# Redesigning a nanobody against ThiS

A lone tryptophan sits on a strand of the thiamine biosynthesis protein ThiS from Pseudomonadota, in a site it shares with leucines, other aromatic rings and a loop near the C-terminus. The binder directed at this site is a nanobody. All structures and binding outcomes described here are computed predictions, not measurements.

Target sequence: MRVIFKLYASLGQYLPAEAEDHQVALKVAEGTSPAQLLEQQGVPQAEVHLVLVNGVFIPPGQRNQPLTEGDELAVWPAVAGG

Starting nanobody: DVQLVESGGGLVQPGGSLRLSCAASGRTSSLAEMGWFRQAPGKEREFIGAIILEYGIAYYALSEKGRFTISRDNSKNTLYLQMNSLRPEDTAVYYCAASTGRSYKPEDYIYWGQGTLVTVSS

The two are predicted to dock like this:
Amino acid sequence: MRVIFKLYASLGQYLPAEAEDHQVALKVAEGTSPAQLLEQQGVPQAEVHLVLVNGVFIPPGQRNQPLTEGDELAVWPAVAGG
Amino acid sequence: DVQLVESGGGLVQPGGSLRLSCAASGRTSSLAEMGWFRQAPGKEREFIGAIILEYGIAYYALSEKGRFTISRDNSKNTLYLQMNSLRPEDTAVYYCAASTGRSYKPEDYIYWGQGTLVTVSS
């Protein structure tokens, strides 16, 4: 299945070289979840704060639910607290 | 030193639309997010959605079903909530809020408006 993968702020360092405008299209296994995709792309769990699927916030306890064809996954780190 | 003032609430019939506004003033350059919450009588305050100010990207609570749209004007001093296909269960006091961080939780929002009442009734 194909997913649009978007990383913002400091997480942009984990995007592959062909990424443009904070995003890249990825082909992933059927049933891949946001948590699995982030792990596969090497994004450290400790740096993950906001996770959006198609503009909808996904709470930390629901990030193992599968993505579907054409989903947009967007991720931000925490803002530095001081 | 940030003030938020909501407007646009009122009485509307089921199926109707309303646009809420939130005027921000003061030291707004420190803000990371502005968002909308609501509280119906006898219920907990509920997150509706927010805009990430740096990127101009709106996002919505998991329970939101696409009837509401968050936007801001080009000056970035006014946040809007466009509410369509309103239902009686949307009756609540609607609050504008702002934070210096990224969060959907009410306790992480520092600045709050006074609230504007929306009543959806025939």

Numbering runs sequentially along each chain and follows no antibody scheme. The tryptophan, target Trp76, meets binder Ile52, Tyr55 and Ile57 from CDR2 and Arg102 from CDR3. Binder Tyr59 and Tyr104 lie against target Phe57, while framework Tyr60 hydrogen-bonds, backbone to backbone, with target Gly55 and Phe57. This design is the current lead as the trials begin.

## Trial 1

If Tyr104 to Arg is introduced in CDR3, the predicted verdict for binding is a large impairment. The tyrosine rests against target Phe57, whereas the arginine variant cannot be placed reliably on the target. A flexible, charged side chain probably suits this aromatic neighbor poorly. Tyr104 stays.

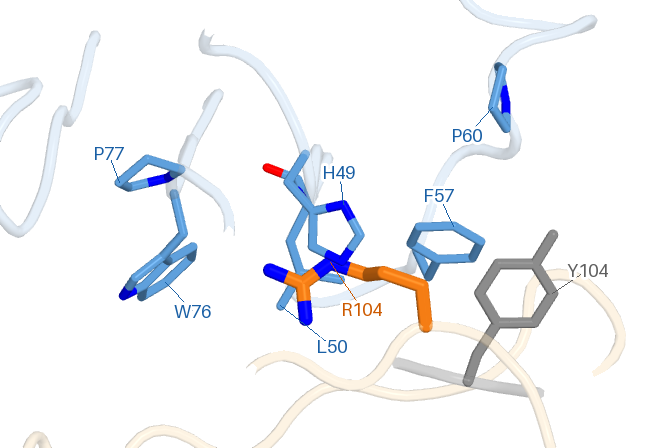
Tyr104 (gray) to Arg (orange), overlaid on the earlier pose, with target residues including His49, Leu50 and Phe57 in blue. These views use one predicted model apiece and draw its polar contacts as dashes; the text counts only contacts that most of the models share.

## Trial 2

Compared with the current lead, the binder carrying Tyr55 to Val, Gly101 to Asp and Tyr104 to Phe shows a loss of predicted affinity. In CDR2, Tyr55 lies against target Tyr8 and Trp76 and hydrogen-bonds to the Ala9 backbone. Valine, short and without a hydroxyl, only grazes the rings and loses the bond. In CDR3, Asp101 gains contact with target Val79 and Phe104 keeps target Phe57, so position 55 is the likeliest cause. None is kept.

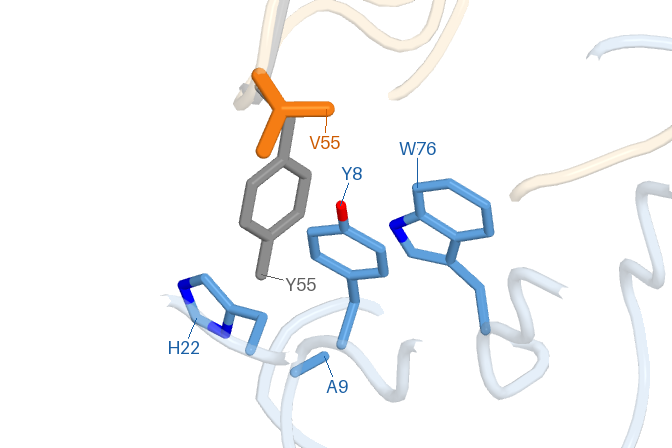
Tyr55 to Val, with target Tyr8, Ala9, His22 and Trp76.

## Trial 3

For this binder, Tyr59 to Leu with Arg102 to Ile is predicted to hinder binding. Tyr59 spans target Leu50, Leu52 and Phe57, but leucine reaches only Leu52. Ile102 retains target His49, Leu50 and Val79 while losing Trp76 and the hydrogen bond to the Pro77 backbone. Elsewhere, binder Thr100 gains target Gly81, and binder Tyr55 loses its bond to Ala9. Both new side chains seem to lack reach, and both are dropped.

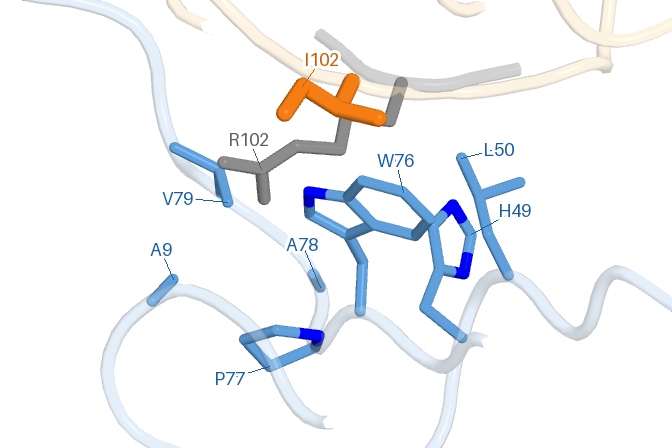
Arg102 to Ile, with target His49, Leu50, Trp76, Pro77 and Val79.

## Trial 4

If Arg102 to Tyr and Tyr104 to His are introduced, the computed verdict is improved binding. Tyr102 keeps the backbone hydrogen bond to target His49 and the contacts with Leu50, Trp76 and Val79. It trades arginine's bond to target Pro77 for packing against Pro77 and Ala80, plus a bond between its backbone and that of Ala78. His104 still meets target Phe57. A broad ring fitting this nonpolar loop plausibly explains the gain, though neither replacement is isolated. Both enter the current lead.

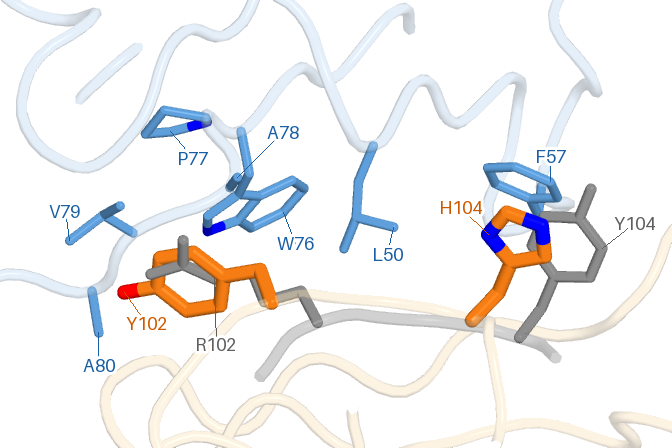
Arg102 to Tyr and Tyr104 to His, with target Leu50, Phe57 and Trp76 through Ala80.

## Trial 5

Against the current lead, the binder carrying Tyr59 to Ile, Tyr102 to Ile and His104 to Ile shows lower modelled affinity. Ile59 holds only target Leu52, and Ile102 only target Leu50 and Val79, without the backbone hydrogen bonds. Ile104 keeps target Phe57, but binder Tyr55 loses Trp76 and its bond to Ala9. Hydrophobicity alone apparently cannot substitute for the breadth of the rings. The current lead stands.

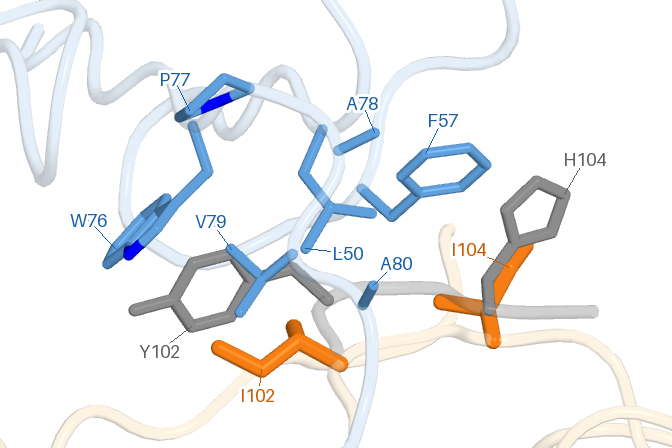
Tyr102 to Ile and His104 to Ile, with target Leu50, Phe57 and Trp76 through Ala80.

## Trial 6

Here, combining Ala32 to Leu, Gly101 to Asp and Lys105 to Ala is expected to help binding. In CDR1, Ala32 brushes target Ala80, while Leu32 has no persistent partner in this model. Position 101 shifts its faint contact from target Ala78 and Ala80 to Val79, and position 105 makes no lasting contact either way. Binder Tyr102 gains target Ala9, but these small changes do not clearly explain the result. All three replacements are carried forward.

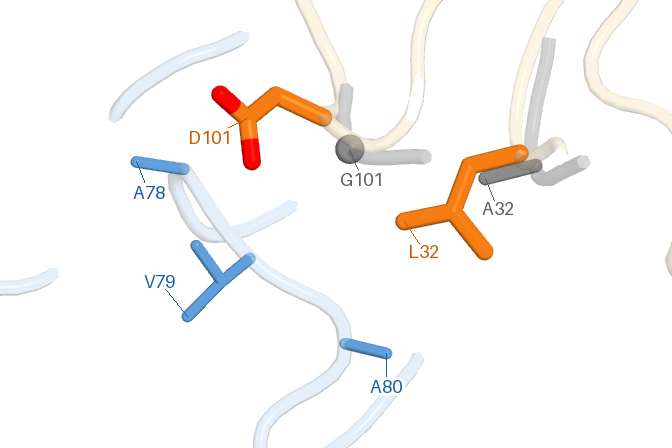
Gly101 to Asp and Ala32 to Leu, with target Ala78, Val79 and Ala80.

## Trial 7

If Ser29 to Phe is introduced, the prediction is essentially no change in binding. Neither side chain at this CDR1 position engages the target consistently, so the added ring presumably has nothing to cover. Ser29 stays.

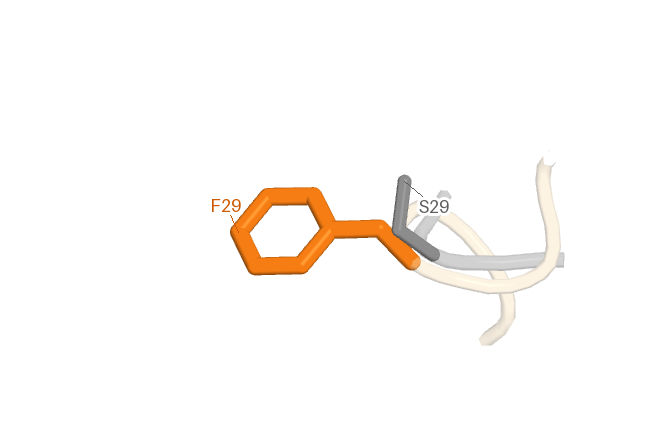
Ser29 to Phe, with no target residue close enough to draw.

## Trial 8

Relative to the current lead, the binder carrying Ala58 to Lys and Tyr102 to Thr shows a large loss of predicted affinity. Ala58 in CDR2 skims target Gly55, and Tyr102 contacts target Ala9, Leu50, Trp76, Pro77 and Val79. The variant has no trustworthy bound arrangement. Threonine is probably too small to replace the ring, and lysine may crowd the target loop at Gly55, but the effects cannot be separated. Neither is kept.

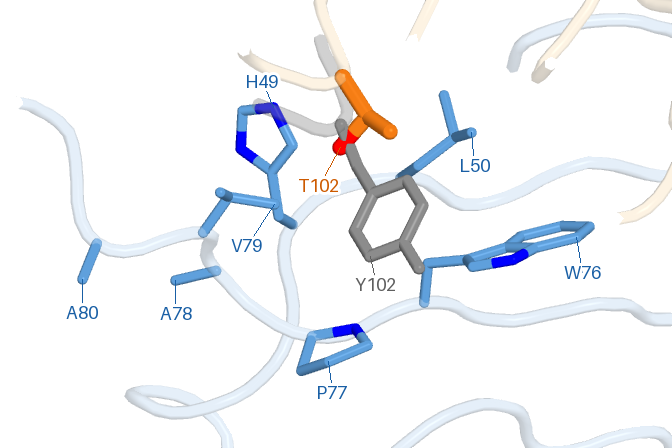
Tyr102 to Thr, with target His49, Leu50 and Trp76 through Ala80.

## Trial 9

For this binder, Tyr55 to Leu with Ile57 to Gly is predicted to hinder binding severely. Both original CDR2 residues press against target Tyr8 and Trp76, and the variant's placement is uncertain. Leucine lacks a hydroxyl to bond with target Ala9, while glycine removes a side chain and adds flexibility, which together may undo the hold on these rings. Both are discarded.

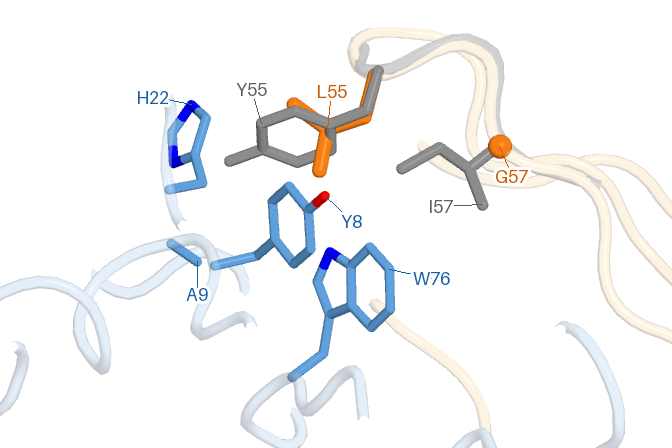
Tyr55 to Leu and Ile57 to Gly, overlaid on the earlier pose, with target Tyr8, Ala9, His22 and Trp76.

## Trial 10

If Leu32 to Val and Ser103 to Leu are introduced, the computed verdict is a large impairment. Position 32 has no stable partner before or after. In CDR3, Ser103 lightly touches target His49 and Leu50, and leucine grazes only His49. These contacts do not account for so large a loss. The current lead is unchanged.

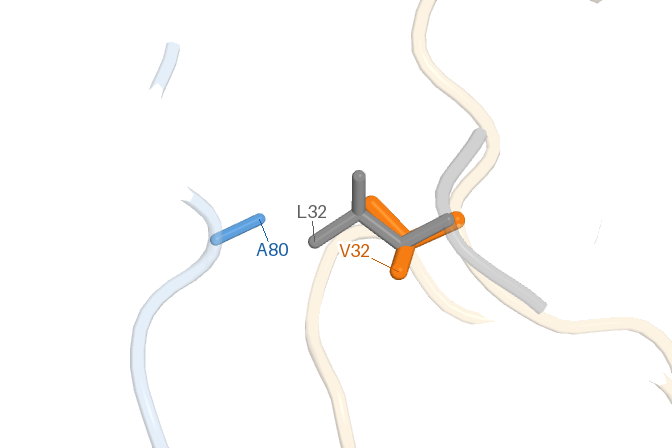
Leu32 to Val, with target Ala80.

## Trial 11

Compared with the current lead, the binder carrying Asp101 to Phe shows a gain in predicted affinity. Aspartate only brushes target Val79, whereas phenylalanine settles against it. Valine offers a carboxylate neither charge nor hydrogen bond from its side chain, so covering it with a nonpolar ring is the likely benefit. This single replacement joins the current lead.

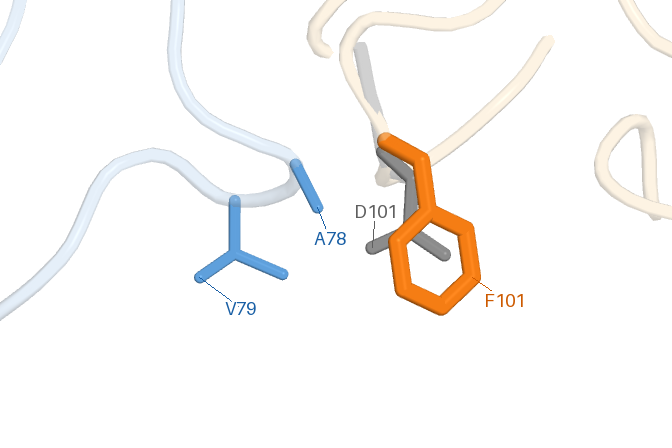
Asp101 to Phe, with target Ala78 and Val79.

## Trial 12

For this binder, Ile57 to Trp with His104 to Tyr is expected to hinder binding greatly. Trp57 still meets target Tyr8 and Trp76, and Tyr104 still meets target Phe57. Around them, binder Ser103 gains a hydrogen bond to target His49, but binder Tyr55 loses its bond to Ala9, and binder Tyr102 loses target Pro77 and Ala78. The added bulk may push these neighbors out of position. Neither is kept.

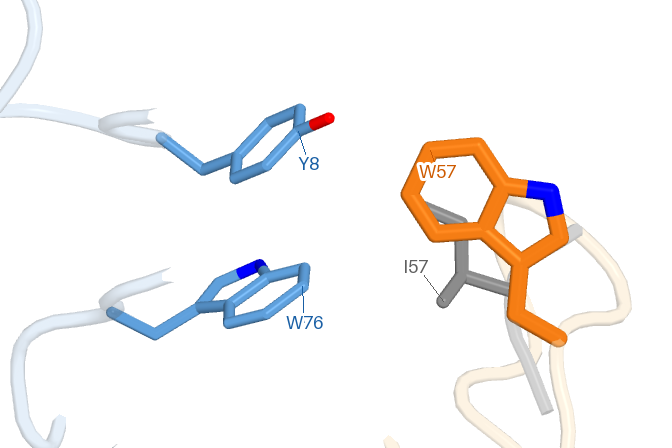
Ile57 to Trp, with target Tyr8 and Trp76.

## Trial 13

If Glu33 to Ile is introduced in CDR1, modelled binding is strongly impaired. Glutamate makes marginal contact with target Leu50, and isoleucine makes none that persists. That difference does not explain the outcome, although Glu33 might support the binder's own loops. It stays.

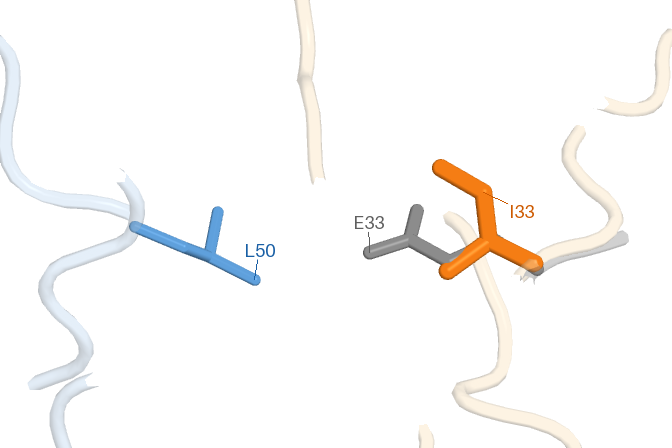
Glu33 to Ile, with target Leu50.

## Trial 14

Against the current lead, the binder carrying Ile52 to Val, Ile57 to Phe and Tyr59 to Trp shows a steep loss of computed affinity. The original CDR2 residues together cover target Tyr8, Trp76, Leu50, Leu52, Gly55 and Phe57, and the variant finds no dependable position. Shrinking one side chain while enlarging two probably spoils the fit, even though the surface remains hydrophobic. All three are dropped.

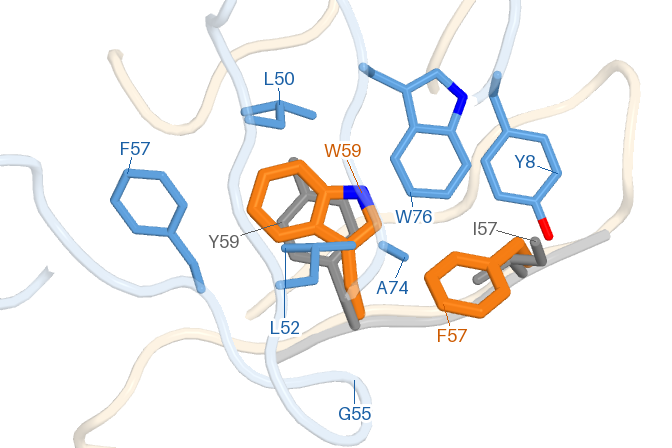
Tyr59 to Trp and Ile57 to Phe, with target Tyr8, Leu50, Leu52, Phe57 and Trp76.

## Trial 15

Here, His104 to Tyr with Pro106 to Ala is predicted to hinder binding. Either ring at 104 contacts target Phe57, and neither residue at 106 steadily meets the target, so the contacts leave the loss unexplained. Removing proline may loosen CDR3, or histidine may fit better, as tyrosine also features in trial 12. The current lead stands.

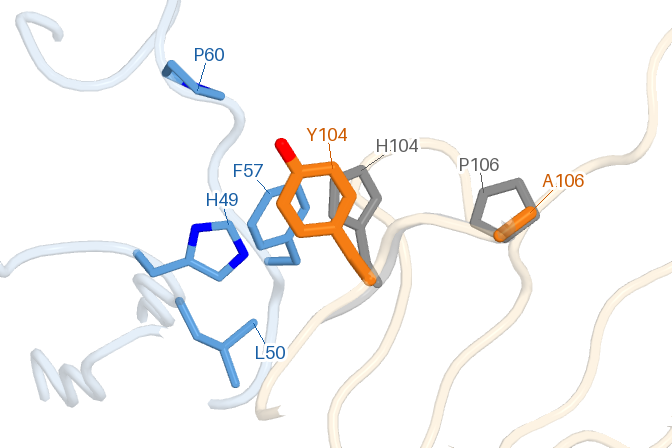
His104 to Tyr and Pro106 to Ala, with target His49, Leu50, Phe57 and Pro60.

## Trial 16

If Tyr59 to Asn and His104 to Val are introduced, the predicted verdict is a large impairment. Small, polar asparagine keeps target Leu52 but gives up Leu50, Gly55 and Phe57. Val104 preserves its contact with target Phe57, which points to position 59 without isolating it. Neither is carried forward.

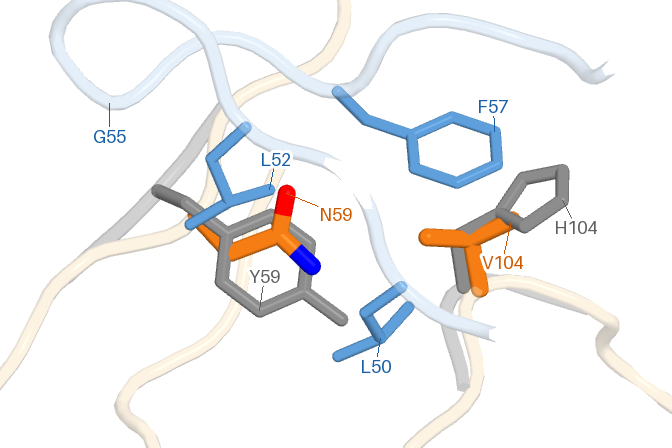
Tyr59 to Asn and His104 to Val, with target Leu50, Leu52, Gly55 and Phe57.

## Trial 17

Compared with the current lead, the binder carrying Tyr59 to His shows a large loss of predicted affinity. Histidine retains target Leu50 and Leu52 but no longer reaches Gly55 or Phe57. This lone replacement isolates position 59, and suggests that a smaller, more polar ring cannot span the hydrophobic patch. Tyr59 stays.

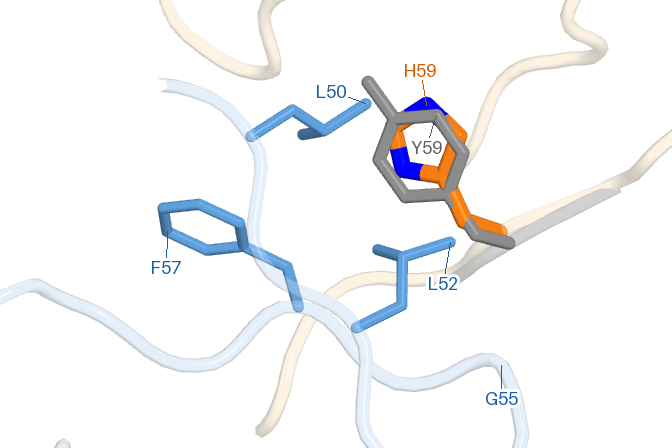
Tyr59 to His, with target Leu50, Leu52, Gly55 and Phe57.

## The final design

The best design comes from trial 11 and is predicted to bind far better than the start. It carries Leu32, Phe101, Tyr102, His104 and Ala105. In its final model, Leu32 also lies against target Val79 and Ala80, contacts not established when it is first introduced.

Final sequence: DVQLVESGGGLVQPGGSLRLSCAASGRTSSLLEMGWFRQAPGKEREFIGAIILEYGIAYYALSEKGRFTISRDNSKNTLYLQMNSLRPEDTAVYYCAASTFYSHAPEDYIYWGQGTLVTVSS

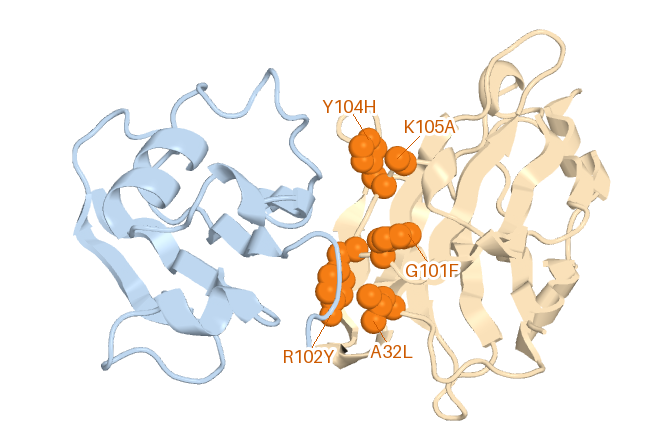
The final complex, with the target pale blue, the binder pale orange and side chains that differ from the start as orange spheres.

## What this target wants

The predictions favor closely fitted aromatic and nonpolar side chains around target Trp76. In CDR2, that means medium-sized Ile52 and Ile57 against the tryptophan, with Tyr55 adding a ring and a hydrogen bond to target Ala9. Binder Tyr59 spans the target from Leu50 to Phe57, beside the backbone pairing made by binder Tyr60.

In CDR3, they favor phenylalanine at 101 over target Val79, and tyrosine at 102 bridging target Leu50, Trp76 and the following loop. Several uncharged side chains at 104 reach target Phe57, with histidine in the best design.

The predictions argue against arginine at 104, histidine at 59 and isoleucine at 33, each tested alone. Combined replacements also caution against small or branched residues at 55, 59 and 102, and against resizing Ile57. Sparse contact does not make a position safe to change, as binder Glu33 shows.